Tuning a nanobody against a bacterial aspartic protease

The target was a bacterial clan AA aspartic protease, with this sequence: MGKVIERVKFTSLFDPNKSIEVEAVIDTGATMVVLPQNLVDELGLKKVREVKVRYANNATEVKSIYGVVTIEIKGRTGNFDVLAEAEGSQPLIGQVVLEVLDLVVDPKTRTLIPNPRSPDMPMIEIL

The starting nanobody, numbered sequentially along its chain, was: QVQLVESGGGLVQAGGSLRLSCAASGRTGSINVMGWFRQAPGKEREFVAAILLAYGSTYYADSVKGRFTISRDNAKNTVYLQMNSLKPEDTAVYYCAAAPIYYYDSSPGQNFDYWGQGTQVTVSS

Backbone model:
């Protein structure tokens, strides 16, 4: 099955004039949104903290977390932190975005779609 | 419908402290971030601080980092801005702001949809 790629608009929460629109890979094996450092800089995001990242091969390293971006994908919009990666790295949409925006990958079409259990209304109102 | 109600502004001498509060009411379940902006006379509104409600991550403008702290009361849909070591350049109207998650009726060219009325903070030298 090929990669799931979606067009994603990233906007700085703090400056609406700073916006980019790029293709990102939907990576359900990743937790966070990942952006290359050059896009983080273009958006003027603020560094918040560092985290230890664990890769599938059990290697770890320290990465920087920036925010906040407003992410618009498949007609849904929310605000998220991003993990900065090296310049030229692939933008990724991780599981946290899918869960917050209640989106799932449709394996038949290899596209991101609203949760089929509630396509008209998100089922995430818990508290 | 989300209403934001600010309190805690006032007059304080340089070096002093104030704590601003912002209580959210109405349809608050979709609110994803709350924050503070300020506007001095003749200047554009500028970002001060924000808290991302799902994660608790906090963000600050460089001009206030180390002096201001944003926090929240998880039970009350309320955020606070603790302002310490106040300077005359902190004088402004402070606005609480909130942004929701949009699920199926995307319209956002805008970063914050809900705003309070503002509370004046005046720091005298």

All structures here were computed, and every verdict on binding is a prediction drawn from them, not a measurement.

The first trial made three mutations in CDR3: Y102S, S106Y and F112K. Tyr102 had lain against target Thr77, their backbones hydrogen-bonded, Ser106 had bonded to target Glu72, and Phe112 had rested on target Leu13. With these mutations, the binder was expected to bind less tightly, so we kept the starting design. The variant could not be placed with confidence. Lysine seems a poor partner for leucine, but any of the three could have been responsible.

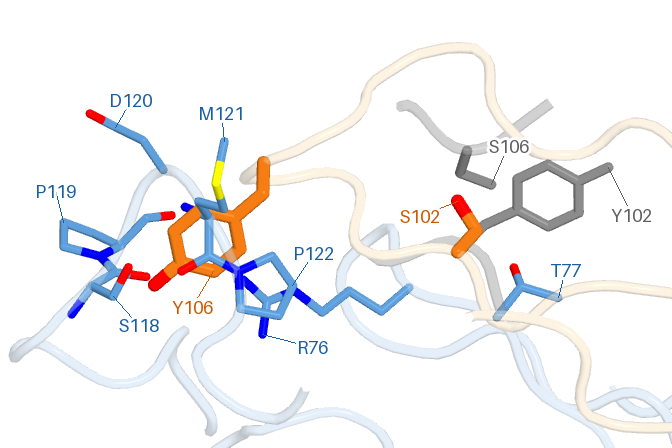
S106Y and Y102S, overlaid on the earlier pose near target Arg76, Thr77 and Met121, with old side chains gray, new ones orange and target residues blue. Dashes in these pictures mark polar contacts in a single prediction; the text goes by what most predictions agree on, which may be fewer bonds.

Next came Y59R, Y102L and Y104R. Tyr59, in CDR2, had covered target Phe14, Val48, Gly67 and Val68 while hydrogen-bonding to Asp81. Tyr102 had adjoined target Thr77, and Tyr104 had only grazed target Gly75 and Met121. At a glance, the prediction was that this hurt binding, and we dropped it. Again no reliable pose emerged. Arginine might pair with Asp81, but would probably cover that largely nonpolar patch less well than a ring.

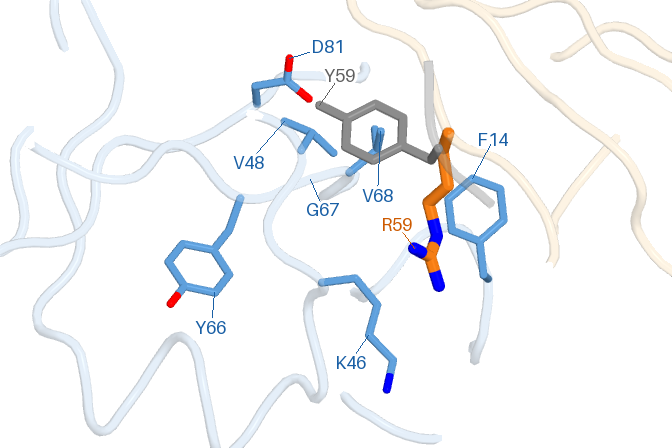
Y59R beside target Phe14, Val48, Val68 and Asp81.

The third trial paired A54I in CDR2 with Q110S in CDR3. Neither original residue had touched the target consistently. If adopted, this pair was predicted to outperform the best design so far by a wide margin, and we carried both forward. Ile54 now reached Val100 on a target helix, while Ser110 made no lasting contact. Burying more hydrophobic surface is the likely explanation, although the mutations were not tested separately.

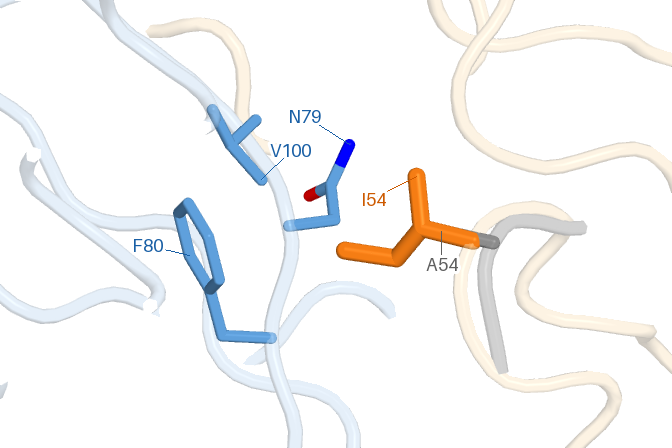
A54I near target Asn79, Phe80 and Val100.

Trial four was I101H alone, replacing a CDR3 isoleucine that also leaned on target Val100. In the model, the change seemed to hurt a great deal, so isoleucine stayed. No trustworthy complex was obtained. Presumably a flat, polar imidazole could not replace a branched hydrocarbon against that valine.

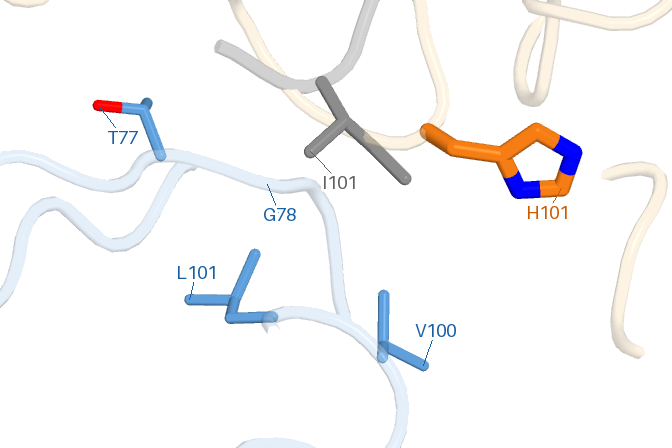
I101H among target Thr77, Gly78, Val100 and Leu101.

In CDR1, we then tried N32D. Asn32 had nestled against target Asn79, hydrogen-bonding to its backbone and side chain. Binding-wise, the variant was predicted to be essentially unchanged, and we retained asparagine. Aspartate preserved those interactions, suggesting that size and the ability to accept hydrogen bonds mattered more here than charge.

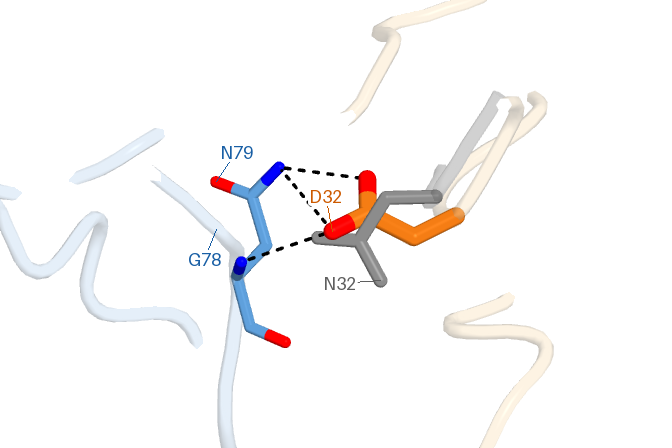
N32D beside target Gly78 and Asn79.

Trial six, P100L, replaced a CDR3 proline that merely brushed target Thr77 and Asn79. Against the target, the modelled variant performed better than the best design so far, and took its place. Leucine was just as peripheral, but binder Ala50, Leu52 and Tyr59 gained contact with target Phe14, Val68 and Lys46, respectively. Removing proline's backbone constraint may have let the binder settle differently.

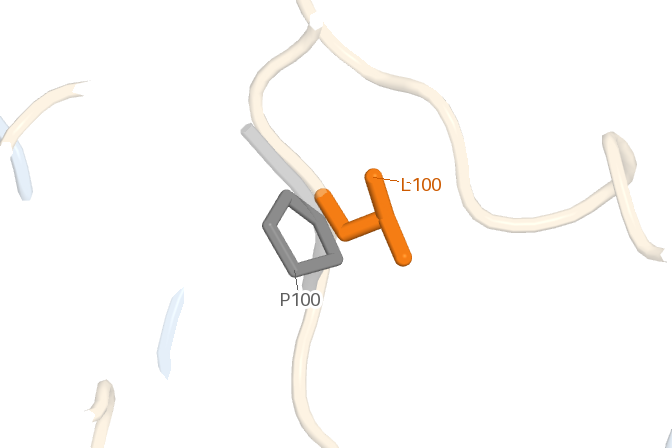
P100L, with no target residue near enough to draw.

Trial seven combined Y55L, Y103N and N111R. Tyr55, in CDR2, had rested on target Phe80, Asp81 and Val96. Tyr103 had touched target Arg76, Leu101 and Pro122, with hydrogen bonds to Arg76 and the Val100 backbone. Asn111 had contacted target Pro16 and bonded to the Leu13 backbone. With this set, the binder was expected to bind far less tightly, and we discarded it. Leu55 and Arg111 scarcely reached the target, and Asn103 turned to target Asp120 and Met121. The shorter side chains at 55 and 103 plausibly left too much surface uncovered.

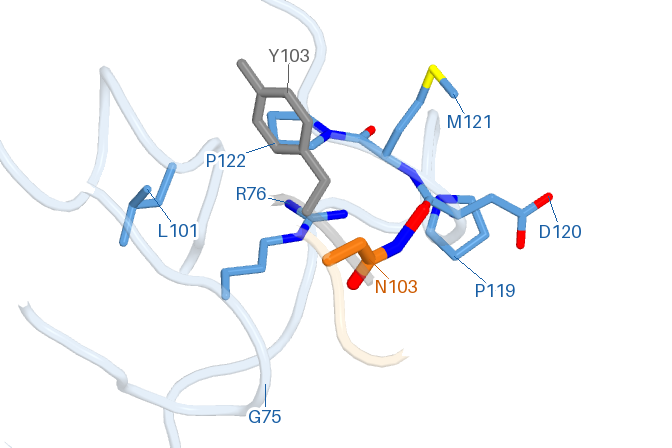
Y103N near target Arg76, Leu101, Asp120 and Met121.

We next tried Y103R, N111R and D113A. Tyr103 and Asn111 started with the contacts just described, and Asp113 had no regular partner on the target. The computed verdict was that this seemed to help binding, so all three went forward. Arg103 kept the hydrogen bonds to target Arg76 and Val100, perhaps because it had the reach asparagine lacked. Arg111 only skimmed target Leu13, and Ala113 stayed clear, so the contacts did not explain the gain. Since N111R appeared in both trials, it was unlikely to explain the previous loss alone.

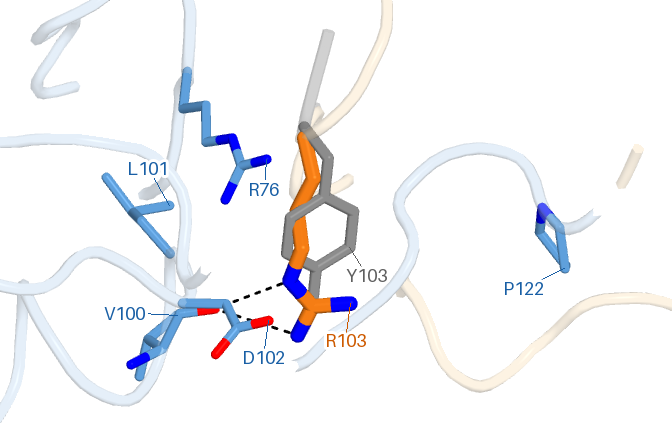
Y103R near target Arg76, Val100 and Asp102.

Trial nine brought S30K, T58Q and L100V, one in each CDR. Ser30 had made no steady contact, Thr58 had grazed target Val48, and Leu100 had grazed target Thr77 and Asn79. Going ahead with these was predicted to beat the best design so far, and we adopted them. The replacements stayed equally marginal. However, binder Arg103 formed a salt bridge with target Asp120, and binder Tyr104 settled against target Met121, suggesting an indirect benefit that no single mutation could claim.

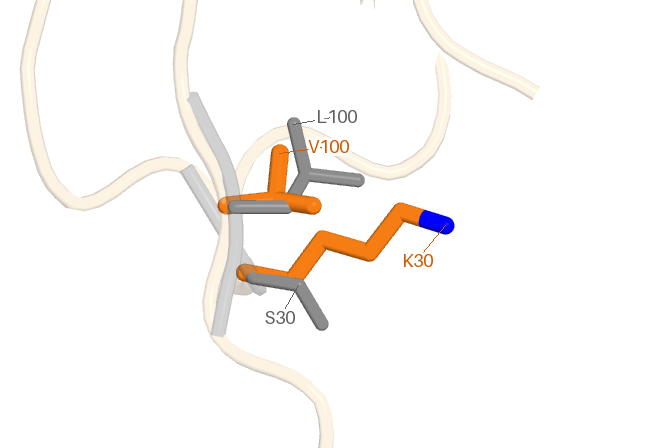
L100V and S30K, with no target residue near enough to draw.

Trial ten altered CDR2 with L52Y, I54R and Y55G. On the target, Leu52 had touched Asn79, Phe80 and Asp81, Ile54 had touched Phe80 and Val100, and Tyr55 had touched Asp81 and Val96. The change seemed to hurt predicted binding badly, and was rejected. The pose shifted, Tyr52 moved to target Val48 and Val68, and Arg54 and Gly55 lost their hold. The loop had probably surrendered its hydrophobic anchor.

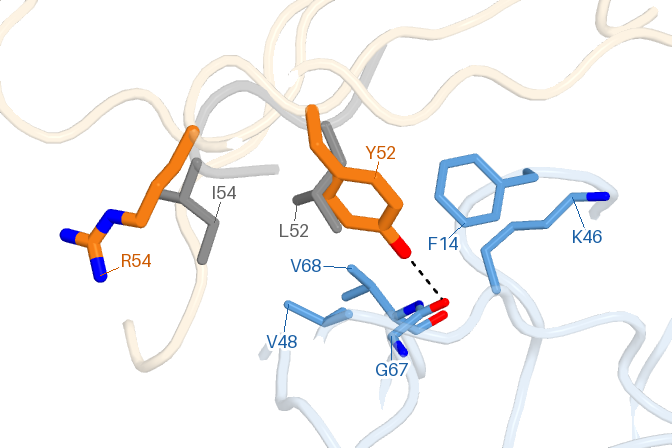
L52Y and I54R near target Phe14, Val48 and Val68, with the old binder overlaid on the new pose.

Then came Y55G, V100P and Y104F. Tyr55 had met target Asp81 and Val96, while binder Val100 had been peripheral. Tyr104 by now lay against target Arg76, Asp120, Met121 and Pro122, hydrogen-bonding to Asp102 and Ser118. In computed binding, the variant was impaired, so we left it behind. Gly55 made no lasting contact, Pro100 remained peripheral, and Phe104 only brushed target Asp120. Tyrosine's hydroxyl may have held that ring in place, though the other mutations could also have contributed.

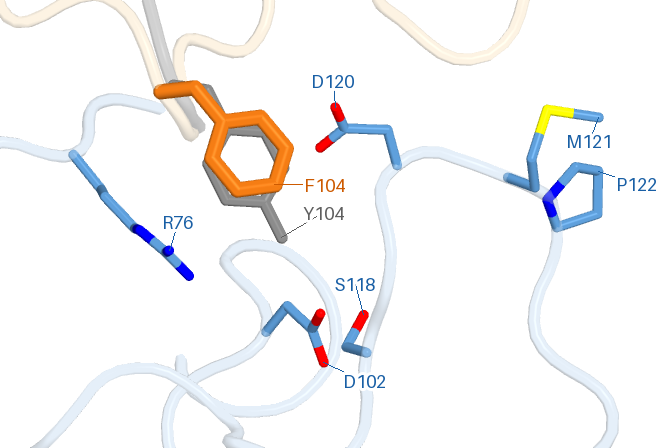
Y104F near target Asp102, Ser118, Asp120 and Met121.

Trial twelve tested Y55F, Y102L and F112P. Tyr55 had the same partners, Tyr102 had its backbone bond to target Thr77, and Phe112 had rested on target Leu13 and Phe14. Against the target, this variant was predicted to perform far worse than the best design so far, which we kept. Phe55 and Leu102 preserved their predecessors' contacts, but Pro112 disengaged, and binder Ala50 lost target Phe14. That made uncovering this hydrophobic loop the leading suspect.

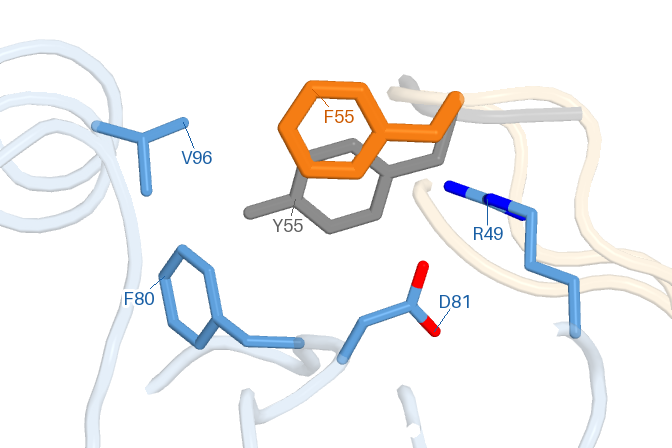
Y55F near target Arg49, Phe80, Asp81 and Val96.

Trial thirteen joined L52F, Y59Q and Y102F. Leu52 had lain along target Asn79 to Asp81, and Tyr102 beside target Thr77. Tyr59 had spanned target Phe14, Lys46, Val48 and Val68, with hydrogen bonds to Gly67 and Asp81. With these mutations, much weaker binding was expected, and none was kept. The model found no dependable pose. A ring at 52 may have been too bulky, or glutamine at 59 too slender and polar.

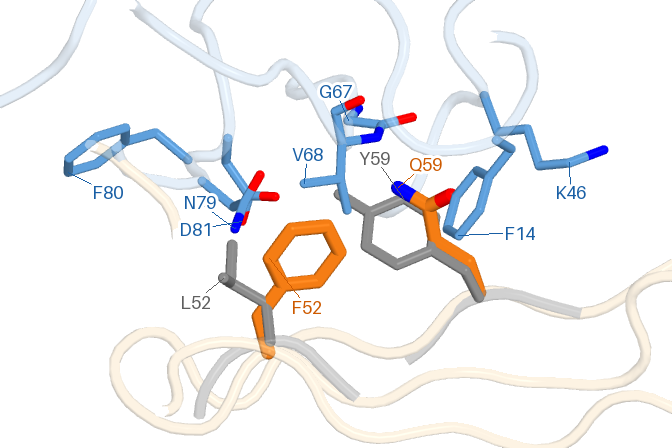
Y59Q and L52F, overlaid on the earlier pose near target Phe14, Val68, Phe80 and Asp81.

We then paired I54L with Y102S. Ile54 had sat against target Phe80 and Val100, and Tyr102 had bonded to the target's Thr77 backbone. On first reading, the pair seemed to hurt predicted binding, and we set it aside. Yet Leu54 kept both partners and added target Val96, and Ser102 kept the backbone bond. Binder Ser110, which had acquired contacts with target Thr11, Ser12 and Thr70, lost them. The local contacts offered no clear explanation.

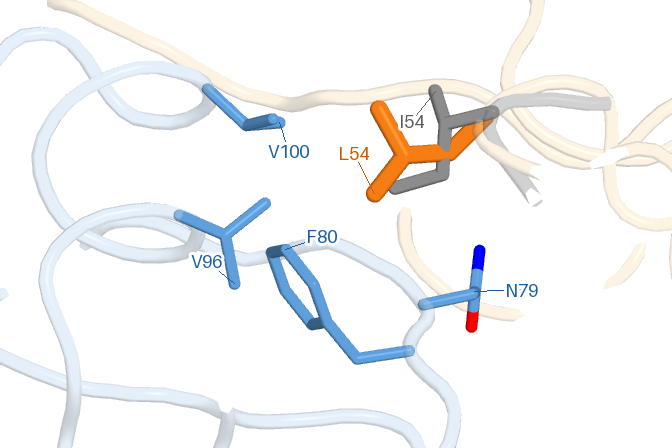
I54L near target Phe80, Val96 and Val100.

Trial fifteen was Y55N, Y59I and R103F. Both tyrosines had flanked target Asp81 with their familiar contacts, and Arg103 had engaged target Arg76, Val100 and Asp120. Had we adopted this set, the best design so far was predicted to be much the better binder, so we did not. The binder took a different pose. Asn55 bonded to the target's Val48 backbone, Ile59 retained only target Phe14, and Phe103 hardly touched anything. Losing the rings and the salt bridge together probably unseated it.

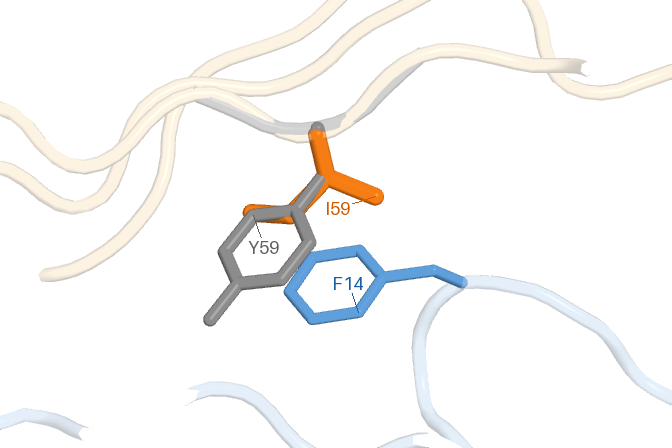
Y59I beside target Phe14, with the old binder overlaid on the new pose.

Trial sixteen, A99G, removed a CDR3 methyl group that had touched target Leu13. The change seemed to hurt in the prediction, and alanine stayed. Gly99 only grazed target Asn79, the pose shifted, and binder Arg103 swapped target Asp120 for Asp102. A small cavity or a more flexible backbone could account for the loss.

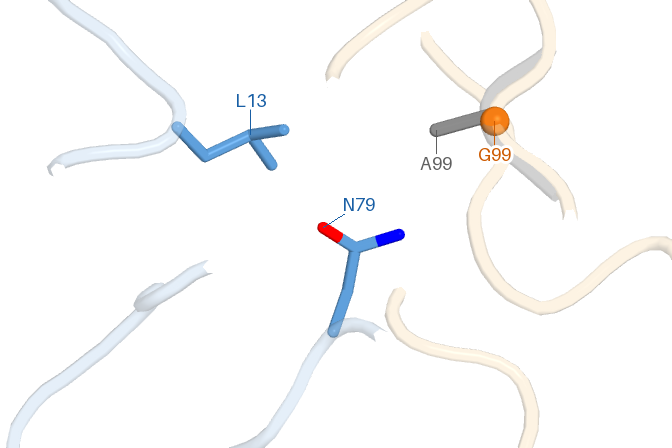
A99G near target Leu13 and Asn79.

Next, I54D changed only the isoleucine lying against target Phe80 and Val100. Binding-wise, the modelled variant was severely impaired, so we kept isoleucine. Asp54 made no stable contact. A carboxylate is costly to pull out of water, and this nonpolar patch presumably offered nothing in return.

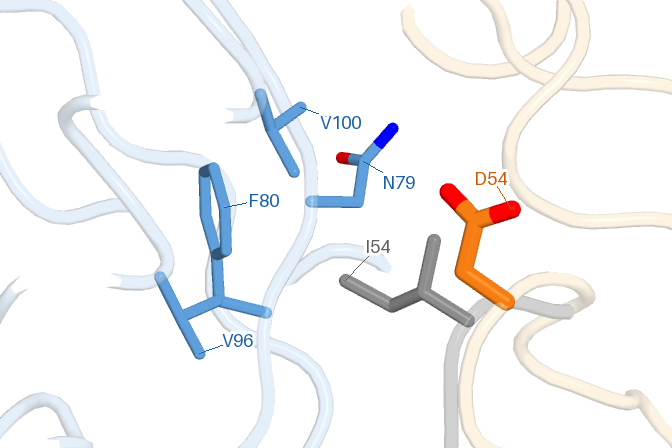
I54D near target Phe80, Val96 and Val100.

Trial eighteen made S57Y, A99I and S110W. Ser57, in CDR2, had touched target Val48 and hydrogen-bonded to Arg49 and Asp81. Ala99 had met target Leu13, and Ser110 had touched target Thr11 and bonded to Ser12 and Thr70. Against the target, the variant was computed to perform far worse than the best design so far, and was discarded. Its placement was uncertain. All three side chains had grown, so crowding was a reasonable guess.

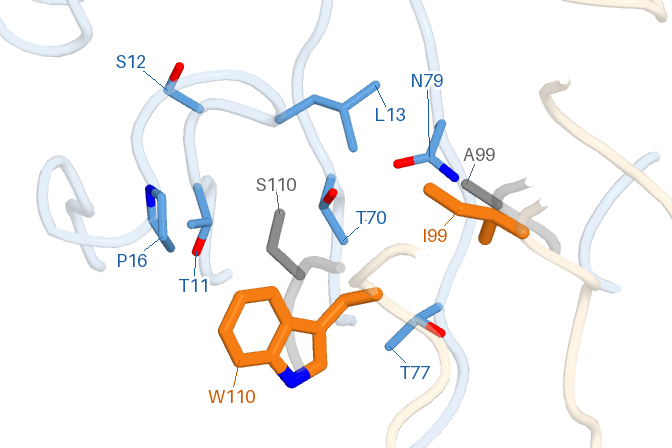
S110W and A99I near target Thr11, Ser12, Leu13 and Thr70.

The overall best was therefore the design from trial nine, with a confidently modelled interface and far better predicted binding than the start. It carried S30K, A54I, T58Q, P100V, Y103R, Q110S, N111R and D113A, giving this sequence: QVQLVESGGGLVQAGGSLRLSCAASGRTGKINVMGWFRQAPGKEREFVAAILLIYGSQYYADSVKGRFTISRDNAKNTVYLQMNSLKPEDTAVYYCAAAVIYRYDSSPGSRFAYWGQGTQVTVSS

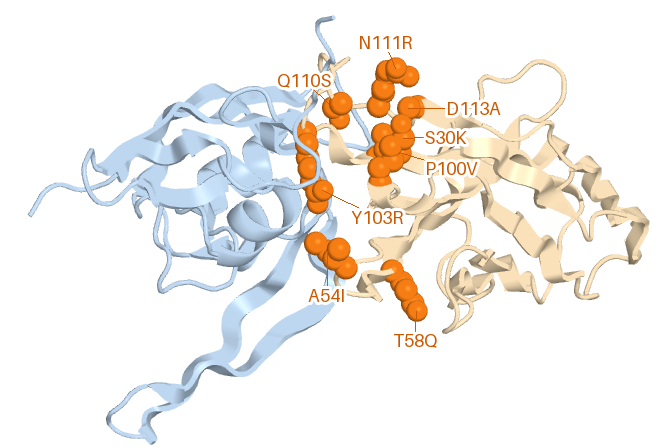
The final complex, with the target pale blue, the binder pale orange and side chains that differ from the start as orange spheres.

So what did this target want? The predictions favored branched hydrophobic side chains at binder positions 54 and 101, against target Val100. They favored alanine at 99 against target Leu13. Those preferences rested on single mutations. Less directly, they favored Leu52 and an aromatic at 55 near target Asp81, Tyr59 across Phe14, Val48 and Val68, and Phe112 over Leu13 and Phe14.

At the polar contacts, the predictions favored binder Arg103 and Tyr104 reaching target Asp120 and Asp102, small serines at 57 and 110, and asparagine or aspartate at 32 facing target Asn79. They argued against charged or polar residues facing target Val100, glycine at 99 and proline at 100, and, more tentatively, against stripping the aromatic rings at 55, 59 and 112 or forcing bulk into the small positions.